Q: What is the target?

A: It is a YbaB/EbfC family nucleoid-associated protein from Micromonosporaceae, and the binder is a nanobody. All structures and effects on binding here are computed predictions, with no assay behind them.

Q: Here is the target sequence: MTENPLEELHKAYQQQRSLLAELRTQITDITVTAVSTRKEVSVTVNNTGVITDIKFLGSGYKRHNAKELSALVMQTIGEAKGKAQELSAELLAPFLPPGMDARRLMSGTVDVDAIAPPDGPRMPQAVREQLYR

And here is the starting nanobody: DVQLVESGGGLVQAGGSLRLSCAASGFTFSSYNMYWGRQAPGKGREWVSFISGDGPITAYASSVKGRFTISRDNAKNTLYLQMNNLKPEDTALYYCAKGGSPSSGGPPSWGQGTQVTVSS

In silico complex, binder last:
């Protein structure tokens, strides 16, 4: 009994493409919350590092002058942004070709159709060169 | 060898709560970001929650935010997931995962998983 090898390859490719689309949805859904070491400030960022919330927790923030509080907020923002990038990179890593750094792709938008075209493995040469540079 | 052993799954009615644990060994636990993921029948793997190695940075999938809480106890090499207000769509095999190395971005090391079944 011989199965159609092209049908099996196409089915496997479509399953991979579906998983990548689900992954992209999960990455765009990322929100990361960092809390300062003394739990005085929390900062939430989205998957692109845009700040979506800043909260002052309890009353400990009142022990700081304005300059110190500003610095604490900026440090907490940096931590949240860094971890959002790490999470996105770690979620992408299983789907990238060997040797490709997910962090380079994080600076731009990865197009699932460019990596895994719906009609099969006919990746345009320009896209391939972009991914492997 | 890296080992991740999940426990705490089971059958629970909708609206109920469960607490999952993941016992880790074979690596410096506090140095690695950790995840909870899940896989429902017929679906791909879905990340659920993330916690940084140093502990204060967390993230959640929107489907579980406000209901699930990730935590870790680095002294006990244990990762936790507190799941409240469970829904039938939370039914899945839940597994913990160790983040990859910085240089490779490499594949996570996965546990075997613990089944959570939420009845309506």
């Amino acid at each position: 009994m011989t199965e159609n090898p092209l049908e099996e390859l196409h089915k496997a490719y479509q399953q991979q493409r579906s998983l990548l689309a689900e992954l992209r949805t999960q990455i765009t859904d990322i929100t990361v919350t960092a809390v300062s070491t003394r739990k005085e400030v929390s900062v939430t960022v989205n998957n692109t590092g845009v700040i979506t919330d800043i909260k002052f927790l309890g009353s400990g923030y009142k022990r700081h002058n304005a300059k110190e509080l500003s610095a604490l907020v900026m440090q907490t923002i940096g931590e949240a942004k860094g971890k959002a990038q790490e999470l996105s990179a770690e979620l992408l890593a299983p789907f990238l070709p060997p040797g490709m750094d997910a962090r380079r792709l994080m600076s731009g938008t990865v197009d699932v159709d460019a990596i895994a075209p719906p009609d099969g493995p006919r990746m345009p040469q320009a896209v391939r060169e972009q991914l492997y540079r | 060898d890296v080992q991740l052993v999940e426990s705490g799954g089971g059958l629970v009615q909708a609206g109920g709560s469960l607490r999952l644990s993941c016992a880790a060994s074979g690596f410096t636990f506090s140095s690695y970001n950790m995840y909870w993921g899940r896989q429902a029948p017929g679906k791909g793997r879905e990340w659920v929650s993330f916690i940084s190695g140093d502990g204060p940075i967390t993230a959640y999938a929107s489907s579980v935010k406000g209901r699930f809480t990730i935590s870790r106890d680095n002294a006990k090499n244990t990762l936790y997931l507190q799941m409240n207000n469970l829904k039938p769509e939370d039914t899945a095999l839940y597994y913990c995962a160790k983040g990859g190395s910085p240089s490779s971005g490499g594949p996570p090391s996965w546990g075997q998983g613990t089944q959570v079944t939420v009845s309506s």

Where do they meet?

A: The target offers a strand from Thr31 to Val35, the neighbouring Gln26, Asp29 and Ile30, and a helical face bearing Glu79, Lys83, Glu86, Leu87, Glu90 and Leu91. The nanobody's CDR2 loop lies along the strand, CDR1 meets the helical face, and framework residues cover the area around Gln26. Numbering runs sequentially along each chain, without an antibody scheme. Each candidate is compared with the working design, the best so far.

Q: What's the predicted binding outcome of I57L+G105F?

A: A large reduction. Initially, Ile57 in CDR2 rests against the target's Ala34, Glu79 and Lys83, while Gly105 in CDR3 grazes its Ala93. The candidate has no reliable placement on the target, so its contacts are unknown, and neither mutation can be blamed alone.

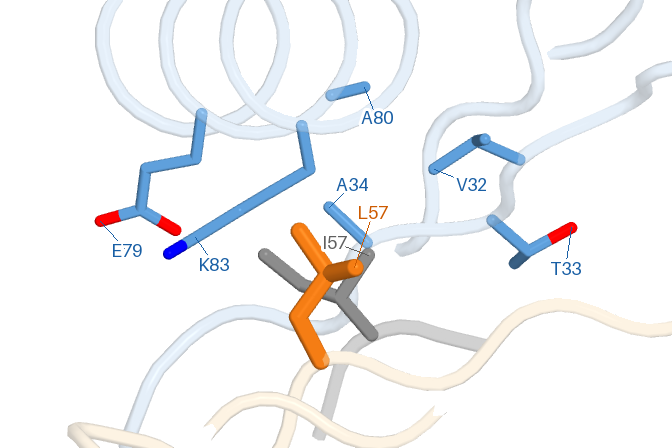
I57L near target Ala34, Glu79 and Lys83, with the old side chain gray, the new one orange and target residues blue. Dashes in these pictures mark polar contacts in a single prediction; only those that persist from model to model count as bonds in the text.

Q: Summarise the expected consequence of I57V+P107G.

A: Enhanced binding is predicted, and this becomes the working design. The smaller Val57 keeps contact with the target's Ala34 and Lys83 but no longer reaches Glu79. Position 107 in CDR3 has no lasting contact as proline or glycine. Valine may fit more comfortably between strand and helix, though this pair cannot separate the two effects.

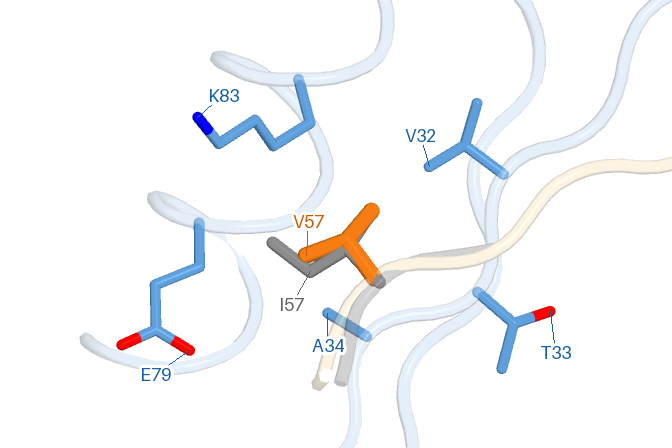
I57V beside target Ala34, Glu79 and Lys83.

Q: Tell me plainly whether V57I helps or harms.

A: It harms predicted binding, so Val57 stays. Both side chains touch the target's Ala34 and Lys83, so the contacts don't show why. Because Gly107 is retained, however, the comparison isolates a preference for valine, perhaps because isoleucine's extra carbon crowds the space.

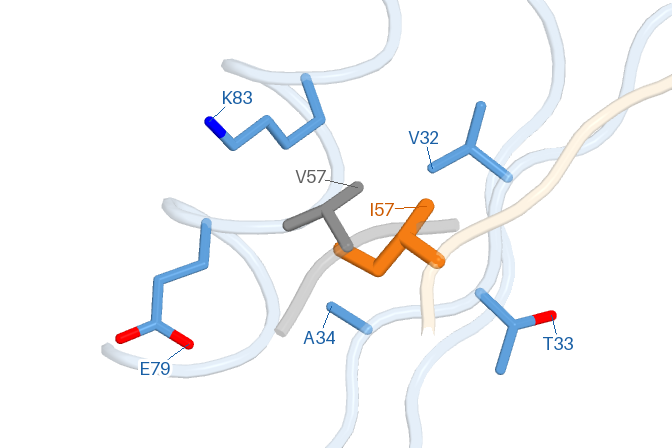
V57I with target Ala34 and Lys83.

Q: What's the binding outcome of F50M+S52E?

A: A steep predicted reduction. In the working design's CDR2, Phe50 lies against target Leu87 and Ser52 against target Lys83. With both mutated, no convincing complex emerges. Losing a rigid aromatic surface or crowding a charge into the interface could be responsible; a nearby lysine does not guarantee that glutamate fits.

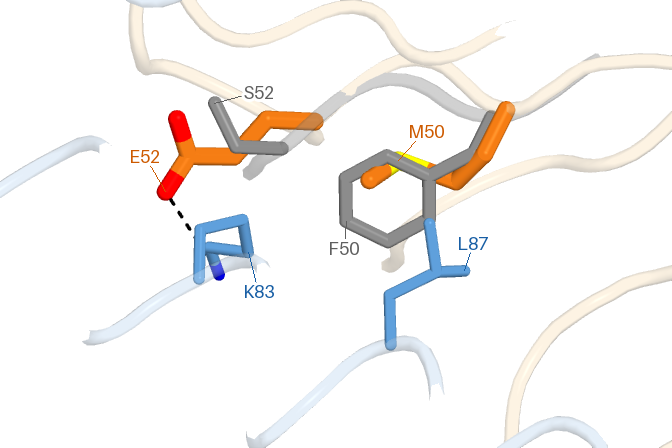
F50M+S52E beside target Lys83 and Leu87.

Q: Summarise what V57Y+A59S means for binding.

A: Greatly reduced binding is expected. Val57 contacts the target's Ala34 and Lys83, and Ala59, also in CDR2, contacts its Val32. The candidate cannot be positioned with confidence. One small nonpolar side chain becomes bulky and the other polar, and either might disturb the fit along the strand.

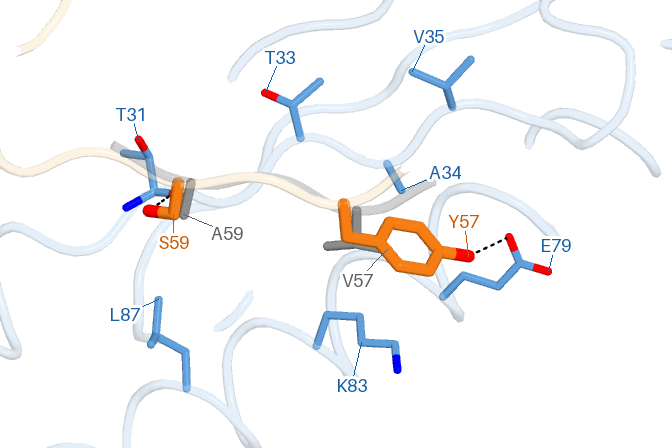
V57Y+A59S with target Thr33, Ala34, Lys83 and Leu87.

Q: Does T58S help or harm?

A: It harms, according to the prediction. Thr58 in CDR2 forms a backbone-to-backbone hydrogen bond with target Thr33, and serine keeps it. The loss may instead reflect shape: threonine's branched side chain favors the extended backbone that strand pairing needs.

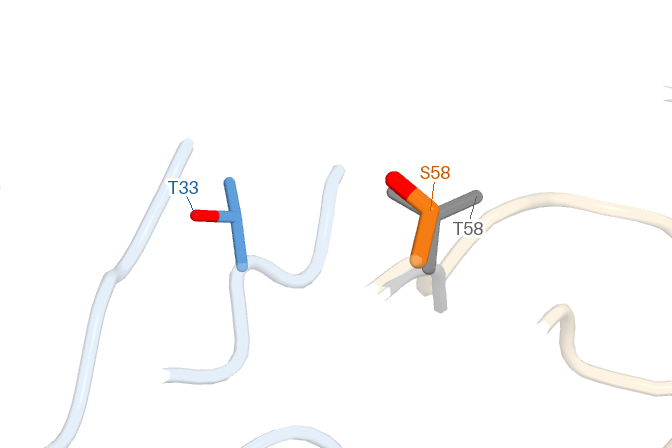
T58S next to target Thr33.

Q: What's the outcome of S101G?

A: A predicted improvement, and it joins the working design. Neither serine nor glycine at this CDR3 position holds a contact with the target. Elsewhere, the backbone of binder Ser62 gains a hydrogen bond to target Asp29. Glycine may let the loop settle differently, but any such benefit is indirect.

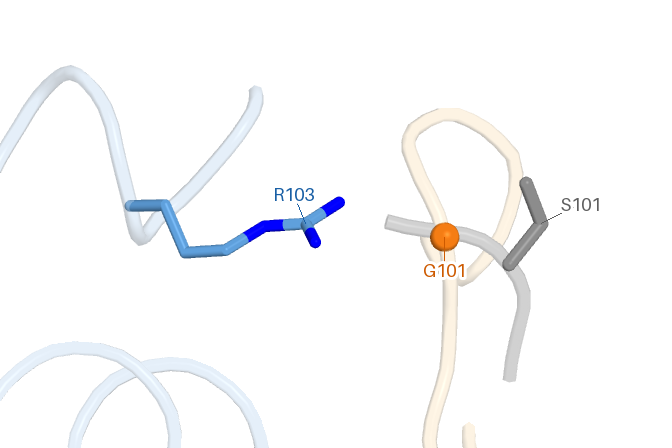
S101G with target Arg103.

Q: Summarise the consequence of V57Y on its own.

A: Sharply reduced binding in the model. Valine's packing against target Ala34 and Lys83 gives way to a complex with no dependable arrangement. Tyrosine is enough to do this without A59S, which supports the inference that position 57 has little spare room.

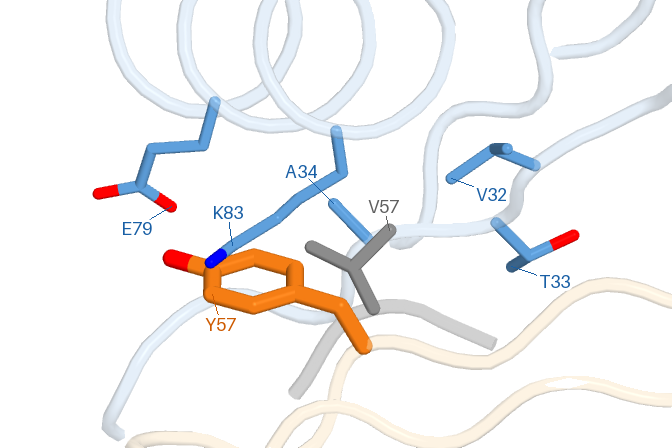
V57Y near target Ala34, Glu79 and Lys83.

Q: Tell me plainly how Y35H+A59W affects binding.

A: It harms predicted binding severely. In CDR1, His35 keeps tyrosine's contact with target Glu90 and adds a hydrogen bond to it. Where Ala59 touches target Val32, Trp59 reaches Ile30, Leu87 and Leu91 instead, and the nanobody shifts.

Binder Asn33 gains a hydrogen bond to target Glu90, and binder Pro108 meets target Pro94. But the framework's Trp47 loses target Ile30 and Leu87, and binder Phe50 loses target Lys83. The new tryptophan may be displacing Trp47 from its hydrophobic patch, although His35 could share the blame.

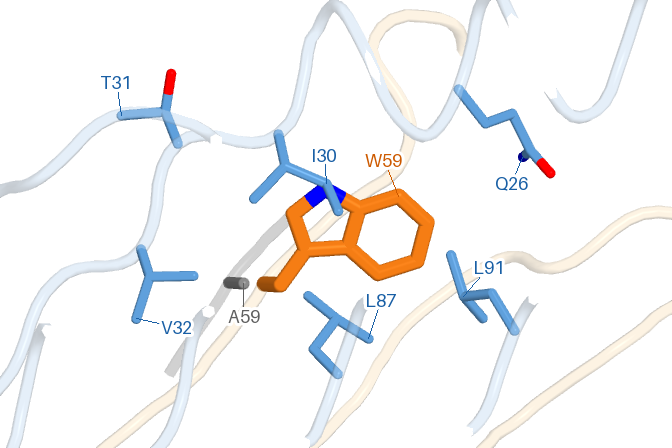
A59W among target Ile30, Val32, Leu87 and Leu91.

Q: What's the binding outcome of S104W?

A: No meaningful shift is predicted, so Ser104 stays. This CDR3 serine has no persistent contact, whereas tryptophan leans on target Leu91, and binder Tyr35 gains a hydrogen bond to target Glu90. The cost of holding a large side chain in place may offset those additions.

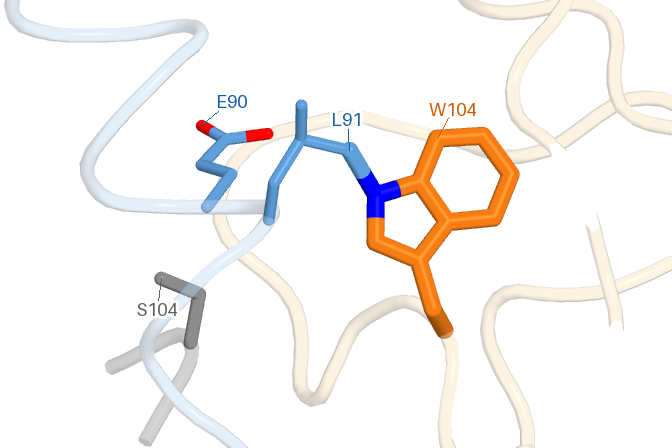
S104W near target Glu90 and Leu91, with the old binder laid onto the new pose.

Q: Summarise the binding consequence of P56N.

A: Enhanced binding is expected, and the working design takes on Asn56. Both residues at this CDR2 position make a backbone-to-backbone hydrogen bond with target Val35. Proline's packing on Val35 disappears, as does the bond from binder Ser62's backbone to target Asp29. Those losses don't explain a gain; possibly, removing proline's ring eases the backbone into pairing with the strand.

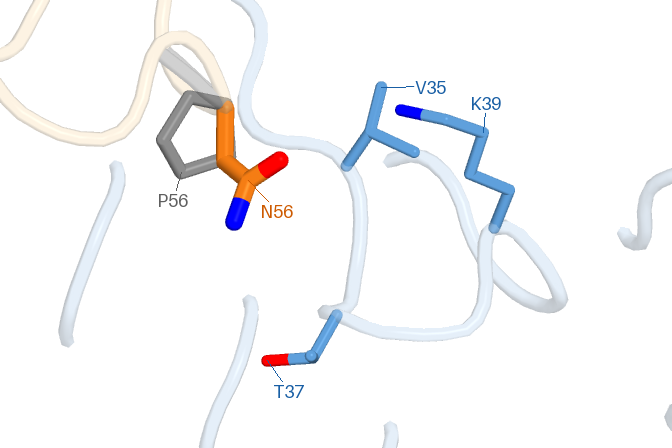
P56N beside target Val35, Thr37 and Lys39.

Q: Does G101A help or harm?

A: Neither, really, in the prediction. Gly101 only brushes target Glu90, and alanine makes no sustained contact. This part of CDR3 seems to tolerate a methyl group without profiting from it, and glycine is kept.

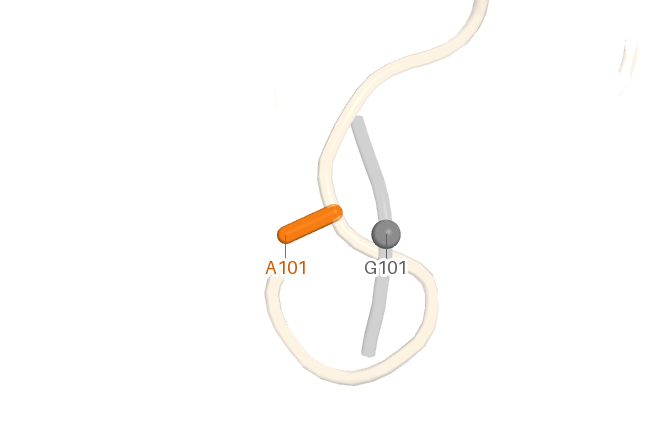
G101A, with no target residue close enough to draw.

Q: What's the outcome of G99Y?

A: No meaningful change in computed binding, so Gly99 remains. Glycine at this CDR3 position skims target Glu90. Tyrosine packs against both Glu90 and Leu91, and binder Tyr35 also reaches Leu91. There appears to be room for a ring, but filling it brings no clear advantage.

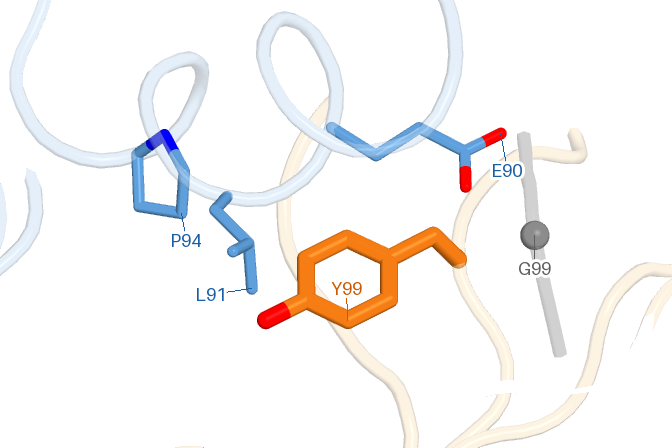
G99Y near target Glu90, Leu91 and Pro94.

Q: Summarise the effect of N33Q.

A: Reduced binding is predicted. Asn33 in CDR1 hydrogen-bonds to the target's Lys83 and Glu86, whereas glutamine bonds to its Glu90. Binder Phe50 and Ser52 also lose their contact with Lys83. Glutamine carries the same amide on a longer arm, so asparagine's shorter reach probably helps hold that lysine against CDR2.

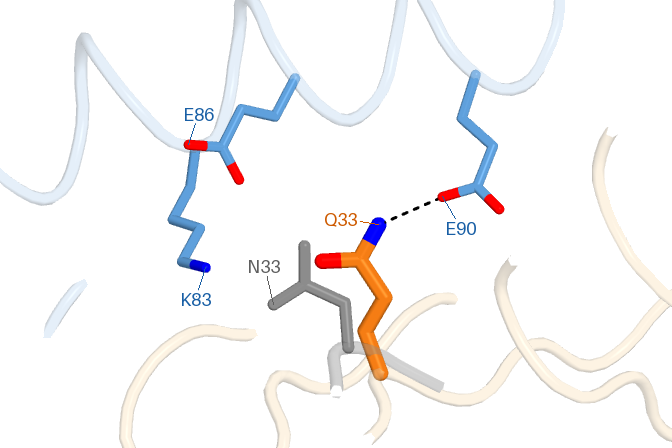
N33Q with target Lys83, Glu86 and Glu90.

Q: Tell me plainly whether N56T+G99H helps or harms.

A: It harms modelled binding considerably. Thr56 preserves the backbone bond to target Val35, and His99 packs against and hydrogen-bonds to target Glu90, which glycine hardly reaches. Binder Tyr60 adds a backbone bond with target Thr31. However, target Lys83 loses its hydrogen bond with binder Asn33 and its packing with binder Phe50. Those losses may outweigh the gains, but neither mutation is isolated as the cause.

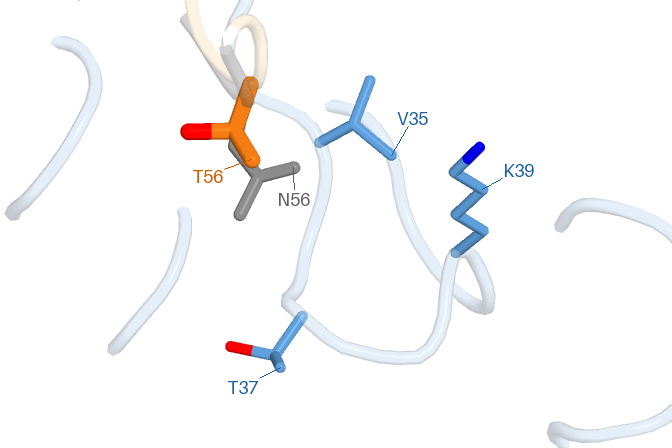
N56T beside target Val35, Thr37 and Lys39.

Q: What's the binding outcome of T28N?

A: No real shift is expected, and Thr28 is retained. Neither residue at this CDR1 position stays in touch with the target, so exchanging one small polar side chain for another plausibly matters little.

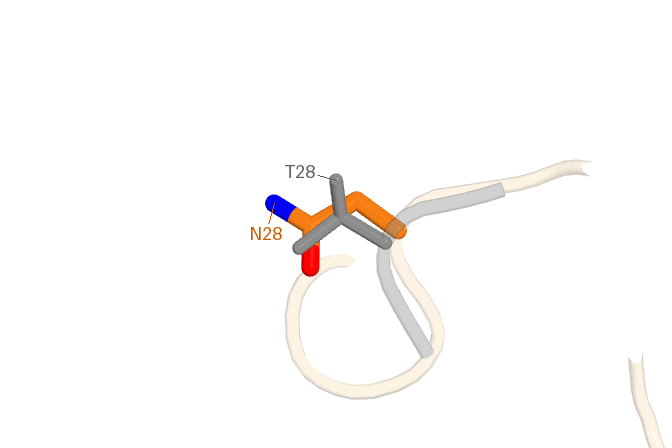
T28N, with no target residue near enough to show.

Q: Summarise the consequence of G100V+P108F.

A: Predicted binding is essentially unaltered, so the pair is not kept. In CDR3, Val100 retains glycine's backbone hydrogen bond to target Glu90 and adds packing there. Phe108 also settles against Glu90, which proline only grazes. Binder Trp47 trades its backbone hydrogen bond to target Gln26 for another bond to that residue. Nonpolar bulk may simply gain little beside a charged glutamate.

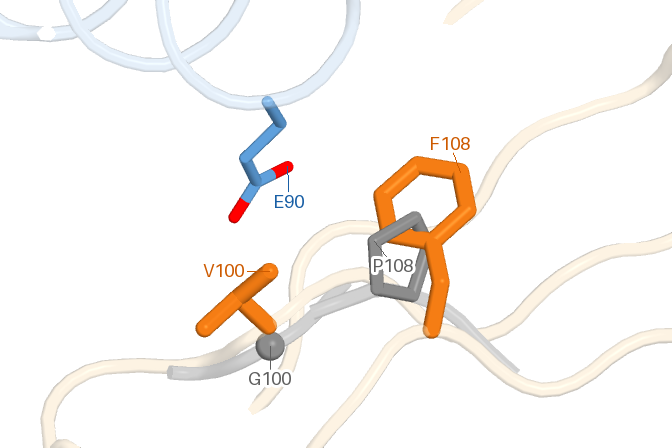
G100V+P108F around target Glu90.

Q: Which design comes out best overall?

A: The one carrying P56N+I57V+S101G+P107G. Its predicted binding is far better than the starting nanobody's, and its interface is modelled with confidence.

Its sequence is: DVQLVESGGGLVQAGGSLRLSCAASGFTFSSYNMYWGRQAPGKGREWVSFISGDGNVTAYASSVKGRFTISRDNAKNTLYLQMNNLKPEDTALYYCAKGGGPSSGGGPSWGQGTQVTVSS

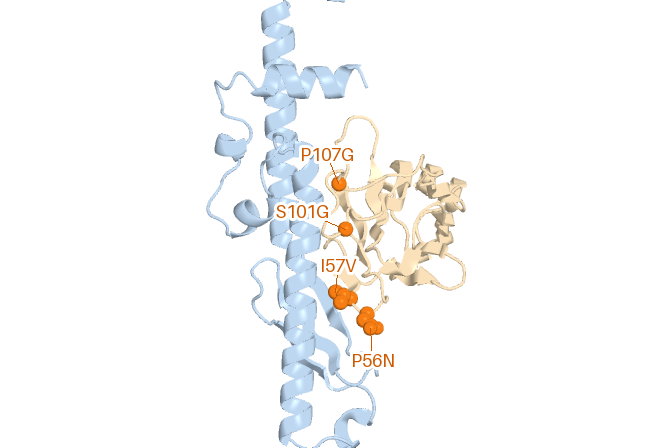
The whole final complex, with the target pale blue, the binder pale orange and the side chains changed by P56N+I57V+S101G+P107G as orange spheres.

Q: What does this target want from a binder?

A: The predictions favor a CDR2 that pairs with the target's strand, with binder Asn56 and Thr58 bonding through their backbones to target Val35 and Thr33. Asparagine is preferred to proline at 56, and threonine to serine at 58. Small nonpolar side chains complete the fit: Val57 against target Ala34 and Lys83, and Ala59 against target Val32.

On the helical face, they favor the short amide of binder Asn33 bonding to target Lys83 and Glu86, with binder Phe50 and Ser52 also against that lysine. The binder's aromatic Phe50 and Trp47 cover target Leu87, and Trp47 extends to Gln26, Ile30 and Leu91. Framework Glu46, Ser62 and Lys65 meet target Gln26, Asp29 and Thr31 respectively, though no candidate varies the framework.

In CDR3, Gly100 bonds through its backbone to target Glu90, and glycine at 101 is favored over serine, with alanine about as good. Extra bulk toward target Glu90 and Leu91 brings no predicted gain. The predictions argue against side chains larger than valine at 57, against lengthening Asn33 and, more tentatively, against changes that dislodge Trp47 or loosen the hold on target Lys83.